Designing a minibinder for Glucose 1-dehydrogenase 2

The target is bacterial Glucose 1-dehydrogenase 2: MPKAELEDRWALVTGGGTRLGAVISKELARAGCHVLVHYRTHDKGAREVADEIRLTGRNAKSFKADLTCSEQLHALAQWTKETTEGRLGVLVHNAANFERVEPKDLTQEHWDRALALNAGAPYRLTLALSDALAAARGSVIAMACVSALKPWKNYVPYATSKAALFHTVKGLALAMAPDVRVNAVAPGAVLLPEHYDTSKQARLLNRIALQRFGEPGDIARAVRFLAENDYITGQMIVVDGGLALA

The starting binder is: NEEEVEEIKQILIFLVKILKEIVQPFIKAVDNSDSDGDDEDEFEFFLSNQYYELEELLSDLEDDNISEETLKEYIEEFIELAREFVRVVDSVFN

Predicted complex (target, then binder):
């Protein structure tokens, strides 16, 4: 009973060279993918992830693009189609900004940047790659956020952009069926501060139903699961140990 | 130009390390706070992201082959991180 197998499929991970994106890129490589690593500024991180993946016998390359720039977004899409010979098995939208702005200081530019990068770019890049995704019967996974459901007062443009992103996931799931599945993953507290003490750890753990912190690998395995399960589309999987229910 | 790029790179590395050391006490102060809720979570999220962005910038600067154009992008990134840090800390503690 084969799932949507990932062996020898191409994946594109936006923001795939640092933090959670690097872990996702490597997890897809462990699943057998060749991985294209997008970055905007962190060239070394993207290059190191690609190098590490190549050492495992998979193909990997990196590409610099500002996804809020239409010309650069389409250059990434064209490069992806050329590199994958028109067959993209997995597209992960991980690139985002997380700008904190108090409501009284909010400008049009804050709003525009959050929506353009966190919601608009995933939509436009998915459409630019729609033929390559369909040809491979691929899947799209967007990195969502529980703030799409429960916002913070100083992150309103960010939270709004993530709500728009999840609604876009649902819309694209309908529009691109049956050839392409589109889903989301909402991480919880899986990227722990480098420096912590006992009191903070105890407070956060009391709020997490599973009574332990997650790891970036928990998120990456959920991405892989969605890429492999060919009966899931239009869904958001929250991976947070139950934190959002607290 | 190559000599100047290397000198500017080393200065930026020093400044990034200093800002990281400035951010750490604020993280510890939040960690030791008895208060909880959305305001503390927001500030901790901000501080953690700042620290991580500085770590990644420092890693980028350790690259041996940084063009002048790329170094300018890193300088701009540092300036943005530093301005945002000051603005938010001022907002939280005023």
């Amino acid at each position: 009973m084969p799932k949507a197998e990932l062996e020898d499929r191409w994946a594109l991970v936006t923001g795939g060279g640092t933090r959670l994106g690097a872990v996702i890129s490597k997890e897809l490589a462990r699943a057998g993918c060749h991985v294209l690593v997008h970055y905007r500024t962190h060239d070394k991180g993207a290059r190191e992830v690609a190098d590490e993946i190549r050492l495992t016998g998979r193909n990997a390359k990196s590409f610099k693009a500002d996804l809020t720039c239409s010309e650069q977004l389409h250059a990434l899409a064209q490069w992806t189609k050329e590199t994958t010979e028109g067959r993209l098995g997995v597209l992960v939208h991980n690139a985002a900004n997380f700008e904190r702005v108090e409501p009284k200081d909010l400008t049009q530019e804050h709003w525009d940047r959050a929506l353009a990068l966190n919601a608009g770019a995933p939509y436009r890049l998915t459409l630019a790659l729609s033929d390559a995704l369909a040809a491979a019967r691929g899947s799209v996974i967007a990195m969502a956020c529980v703030s799409a459901l429960k916002p913070w007062k100083n992150y309103v443009p960010y939270a709004t952009s993530k709500a728009a992103l999840f609604h876009t996931v649902k819309g694209l799931a309908l529009a691109m069926a049956p050839d392409v599945r589109v889903n989301a993953v909402a991480p919880g507290a899986v990227l722990l501060p480098e420096h912590y003490d006992t009191s903070k750890q105890a407070r956060l753990l009391n709020r997490i139903a599973l009574q332990r912190f997650g790891e970036p690998g928990d998120i990456a395995r959920a991405v892989r699961f969605l890429a492999e399960n060919d009966y899931i589309t239009g869904q958001m999987i929250v991976v947070d140990g139950g934190l959002a229910l607290a | 130009n190559e000599e100047e790029v290397e000198e500017i790179k080393q200065i930026l590395i020093f400044l990034v390390k200093i800002l990281k050391e400035i951010v750490q006490p604020f993280i510890k102060a939040v960690d030791n706070s008895d208060s909880d809720g959305d305001d503390e979570d927001e500030f901790e999220f901000f501080l953690s992201n700042q620290y991580y962005e500085l770590e990644e910038l420092l890693s980028d600067l350790e690259d041996d082959n940084i063009s002048e154009e790329t170094l300018k992008e890193y300088i701009e990134e540092f300036i943005e991180l530093a301005r945002e840090f000051v603005r938010v800390v001022d907002s939280v503690f005023n």

All structures and outcomes here are computed predictions, untested by experiment.

Does changing Glu55 to Tyr and Arg87 to Lys make this a better or a worse binder? A worse one, by prediction. Tyr55 removes a negative charge near the target's Glu194 but finds no lasting contact, and Lys87 loses arginine's hydrogen bond to the backbone of target Arg100. Either replacement could be responsible. The starting design remains the parent sequence, the best so far, on which the next mutant is built.

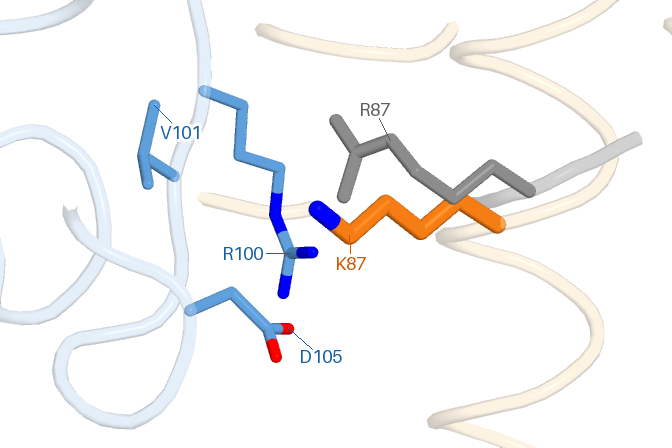
Arg87 to Lys near target Arg100, Val101 and Asp105, with the old side chain gray, the new one orange and target residues blue. Each close-up shows one of several predicted models, with close polar atoms joined by dashes; some don't hold up in repeat predictions, and the text doesn't count them.

What is the net effect of Glu40 to Asp, Glu42 to Arg, Glu56 to Asn and Leu57 to Lys? A net loss in predicted binding. The binder shifts, Arg42 loses glutamate's hydrogen bonds to target Lys153 and Asn154, and position 56 leaves target Thr18 and Arg19 for His42. A positive charge may be unwelcome near Lys153, though no replacement is isolated here.

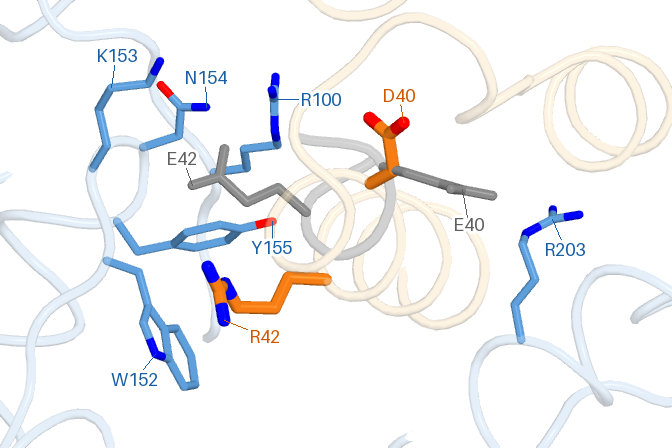
Glu42 to Arg and Glu40 to Asp, with target Trp152, Lys153, Tyr155 and Arg203.

Is the mutant with Asp39 to Glu and Phe46 to Gln better, worse or tied? Worse, as modelled. The longer Glu39 loses the salt bridge to target Lys153. Gln46 still lies against target Arg100 and adds a hydrogen bond to Tyr155, which may be poor compensation for an aromatic ring.

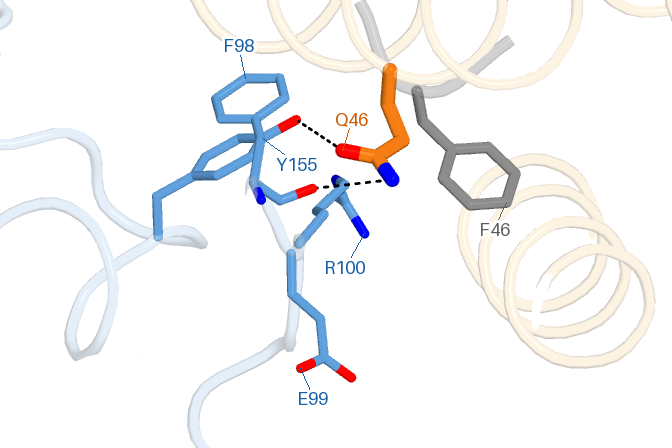
Phe46 to Gln among target Phe98, Glu99, Arg100 and Tyr155.

Would Asp38 to Asn, Asp41 to Tyr and Glu56 to Arg disrupt binding? No, predicted binding looks undisturbed, and the parent sequence stays. Positions 38 and 41 loosen their hold on target Trp152, and Tyr41 trades a salt bridge with target Arg207 for contact with Leu204. Arg56 hydrogen-bonds to target His42 instead of Thr18. These exchanges appear to cancel.

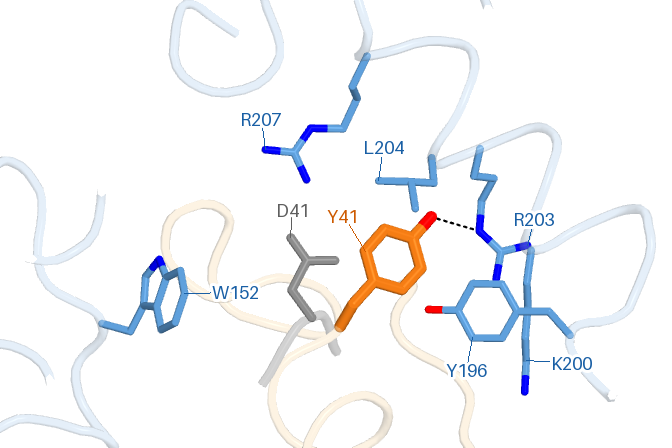
Asp41 to Tyr near target Trp152, Leu204 and Arg207.

Do Asp41 to Leu, Glu56 to Thr and Asp60 to Asn give a better or a worse binder? A worse binder is predicted. Leu41 loses contact with target Trp152 and the salt bridge to Arg207, while Thr56 gives up the hydrogen bond to target Thr18. Asn60 holds target His42 as aspartate did, so the cost probably lies with the other replacements.

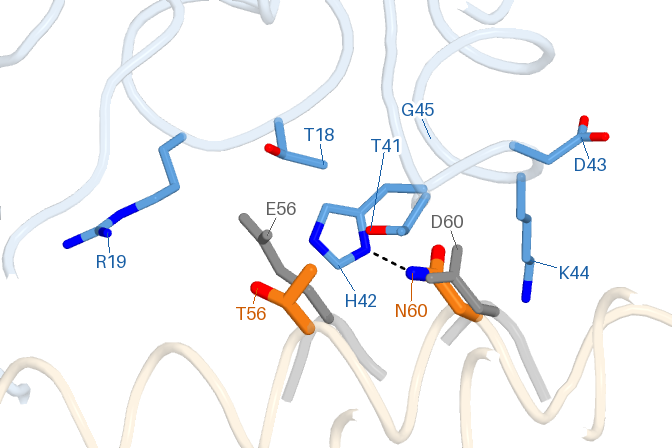
Asp60 to Asn and Glu56 to Thr, with target Thr18, Arg19 and His42.

What is the net effect of Asp31 to Asn, Glu42 to Gln, Asn49 to Asp and Tyr52 to Leu? A computed gain in binding, and this mutant becomes the parent sequence. Asp49 turns a hydrogen bond with target Arg19 into a salt bridge and meets Phe98, while Leu52 adds nonpolar contact with target Leu191. Gln42 stays against target Trp152 and Tyr155. Together these may outweigh the hydrogen bonds surrendered at binder positions 31 and 42.

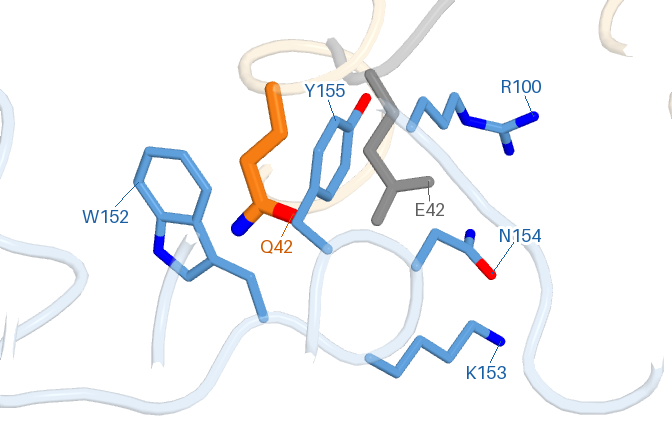
Glu42 to Gln beside target Trp152, Lys153, Asn154 and Tyr155.

Better, worse or a tie for Gly37 to Ser, Asp41 to Leu and Leu52 to Tyr? A predicted tie, so none is kept. Leu41 forfeits salt bridges to target Arg203 and Arg207 but nestles against Leu204 and Leu243. Tyr52 reaches target Pro193 and hydrogen-bonds to the Leu192 backbone, perhaps offsetting the lost charge pairs.

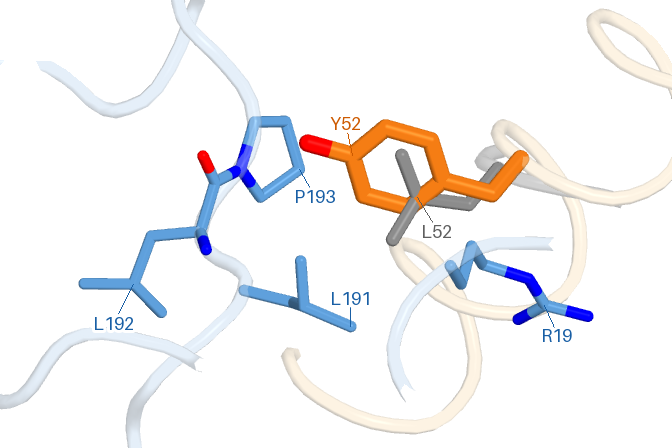
Leu52 to Tyr with target Arg19, Leu191, Leu192 and Pro193.

Would Gln42 to Tyr, Phe46 to Leu and Ser59 to Tyr disrupt binding? Yes, predicted binding is severely disrupted. In the parent sequence, Gln42 rests on target Trp152 and Tyr155, and Phe46 against target Phe98, Glu99, Arg100 and Tyr155. Disturbing both may spoil this patch, but the mutant cannot be placed reliably, so there are no new contacts to interpret.

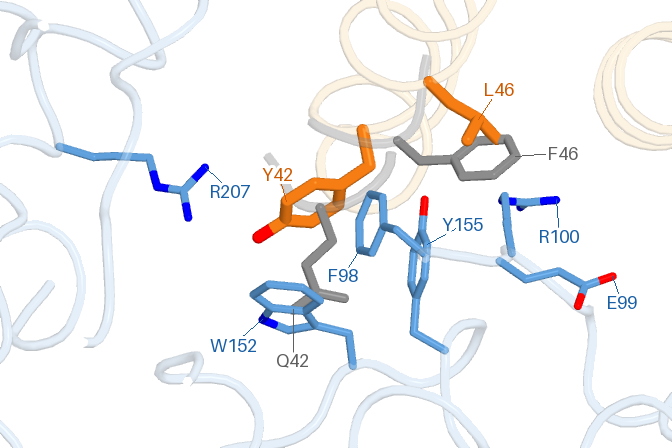
Phe46 to Leu and Gln42 to Tyr, with target Phe98, Arg100, Trp152 and Tyr155.

Is the binder better or worse with Gly37 to Ala, Glu40 to Asp, Leu52 to Tyr and Glu77 to Leu? Neither; it is modelled as comparable, and the parent sequence stands. The salt bridge from position 40 moves from target Arg203 to Lys200. Tyr52 again bonds to the backbone of target Leu192, while Leu77 loses hydrogen bonds to target Thr41 and His42, apparently an even trade.

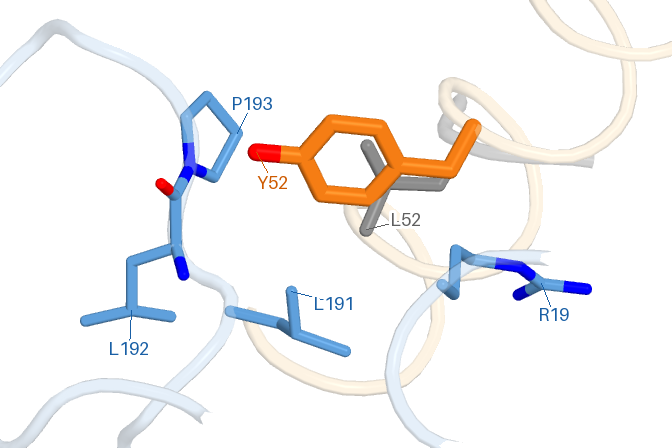
Leu52 to Tyr beside target Arg19 and Leu191 through Pro193.

What is the net effect of Glu44 to Trp and Leu57 to Val? A loss in expected binding. Trp44 leans on target Leu204 but abandons glutamate's hydrogen bond and contact with Tyr196. Position 57 only grazes target His42 in either form, making position 44 the likelier cause.

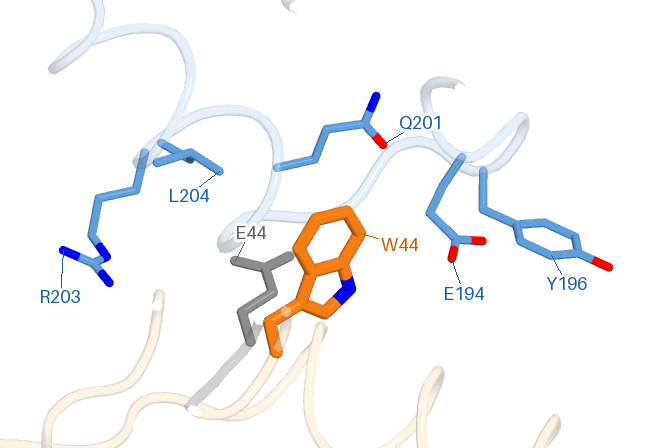
Glu44 to Trp near target Tyr196, Arg203 and Leu204.

Is the mutant with Val23 to Thr and Ser48 to Thr better, worse or tied? Better by prediction, and both replacements carry forward. Position 23 has no lasting target contact, and Thr48 sits against target Pro193 as serine did. Its extra methyl group may improve the fit, and binder Asn31 and Glu40 gain backbone hydrogen bonds with target Arg203, but the contacts leave the cause uncertain.

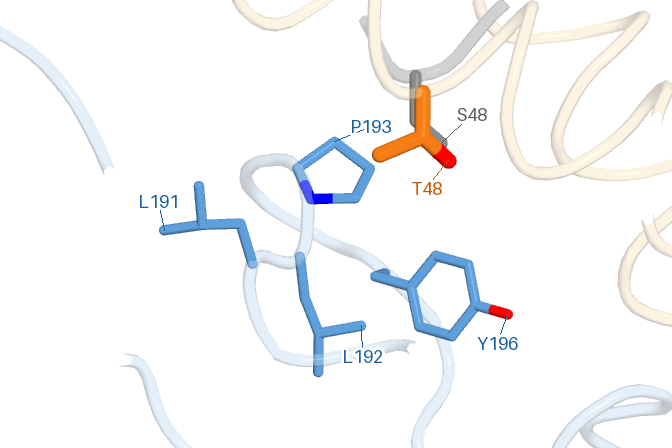
Ser48 to Thr with target Leu191, Pro193 and Tyr196.

Would Asp36 to Val and Thr70 to Ser disrupt binding? Yes, computed binding suffers greatly. Asp36, in a binder loop, forms a salt bridge with target Arg203 and lies against Arg207; valine does neither. Position 70 has no stable target contact before or after, so the missing acid is the probable explanation.

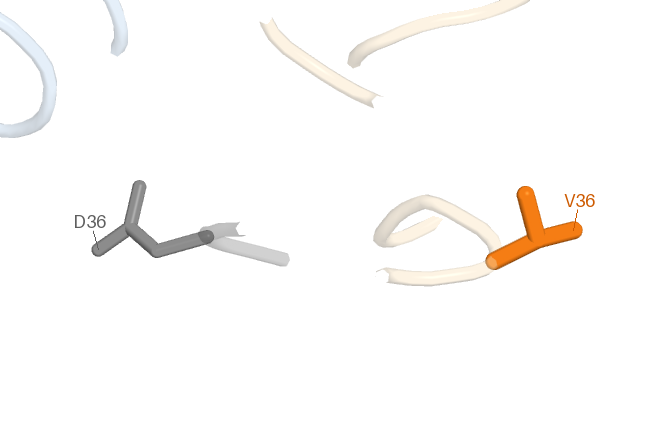
Asp36 to Val, with the old binder laid onto the new pose and no target residue near enough to draw.

Do Pro25 to Gly, Asp34 to Gly and Glu84 to Gln make a better or a worse binder? A better one, as modelled, and it becomes the parent sequence. Neutral Gln84 rests against target Glu99, plausibly relieving repulsion between two acids. Neither glycine holds the target, though they might let the binder settle differently: its Lys20 and Gln24 gain a salt bridge and a hydrogen bond, respectively, with target Glu194.

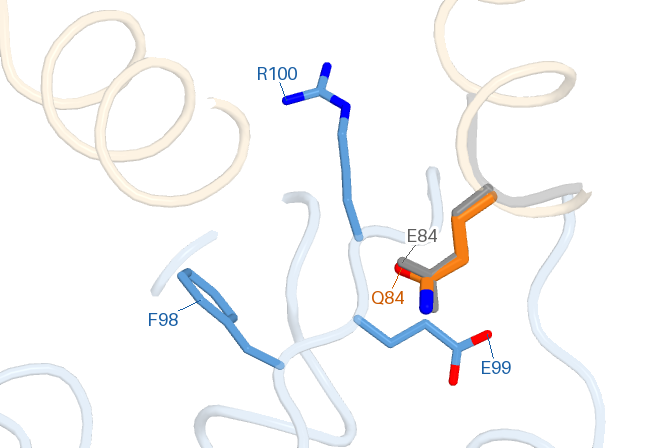
Glu84 to Gln beside target Phe98, Glu99 and Arg100.

What is the net effect of Asp36 to Val, Asp41 to Leu, Glu44 to Leu and Arg87 to Lys? A large loss in predicted binding. All three acids pair with target Arg203, and Asp41 also with Arg207. Their nonpolar replacements touch target Leu204 to varying degrees but cannot balance those charges. A new salt bridge from Lys87 to target Asp105 seems insufficient to compensate.

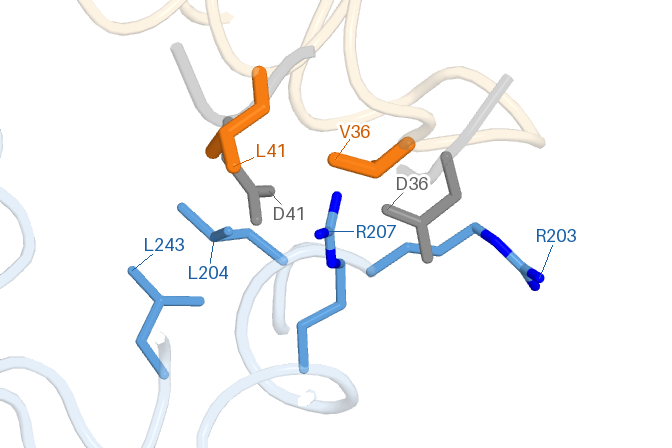
Asp36 to Val and Asp41 to Leu, with target Arg203, Leu204 and Arg207.

Better, worse or a tie for Gln24 to Glu and Ile27 to Phe? Worse, by prediction. Glu24 loses the hydrogen bond to the backbone of target Glu194. Phe27 meets target Tyr196 as isoleucine did, but its bulk may unsettle other contacts, such as the lost salt bridge from binder Asp38 to target Lys150.

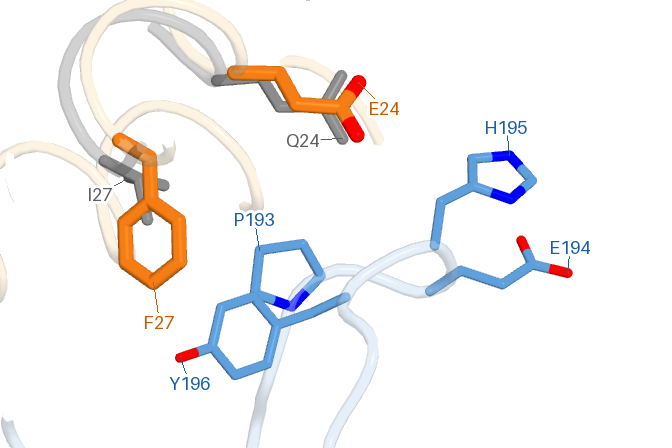
Gln24 to Glu and Ile27 to Phe, with target Glu194, His195 and Tyr196.

Would Gln24 to Glu, Glu56 to Asp and Glu76 to Gln disrupt binding? No, modelled binding looks unchanged, and the parent sequence is retained. Glu24 again loses its hydrogen bond, while Asp56 keeps contact with target Thr18 and His42 and adds a possibly compensating salt bridge to Arg19. Position 76 makes no lasting contact either way.

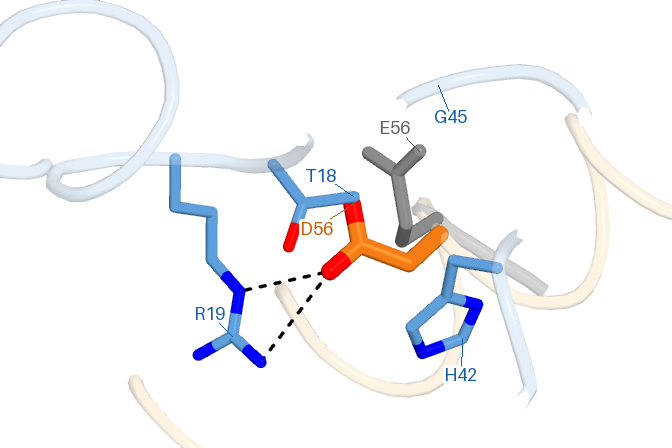
Glu56 to Asp with target Thr18, Arg19 and His42.

The best design overall, predicted to bind far better than the start, carries Thr23, Gly25, Asn31, Gly34, Gln42, Thr48, Asp49, Leu52 and Gln84: NEEEVEEIKQILIFLVKILKEITQGFIKAVNNSGSDGDDEDQFEFFLTDQYLELEELLSDLEDDNISEETLKEYIEEFIELARQFVRVVDSVFN

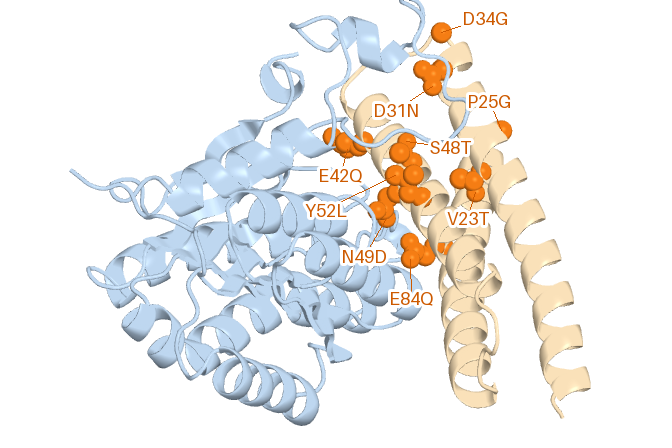
The final complex, with the target pale blue, the binder pale orange and side chains that differ from the start as orange spheres.

What does this target want from a binder? The predictions favor an interface carried mainly by the binder's second helix and the loop before it, with acids facing the target's arginines: Asp36, Asp41 and Glu44 around target Arg203 and Arg207, and Asp49 and Glu53 at target Arg19. Between these, they favor aromatic Phe46 against target Phe98 and Tyr155, neutral Gln42 at target Trp152, small Thr48 at target Pro193, and leucine or tyrosine at position 52 by target Leu191. A neutral amide at position 84 appears to suit target Glu99.

The predictions disfavor removing the acid at binder position 36, stripping several acids from that cluster, changing Phe46, or adding bulk at positions 27, 42 and 44. Because every mutant combines replacements, each of these preferences remains an inference.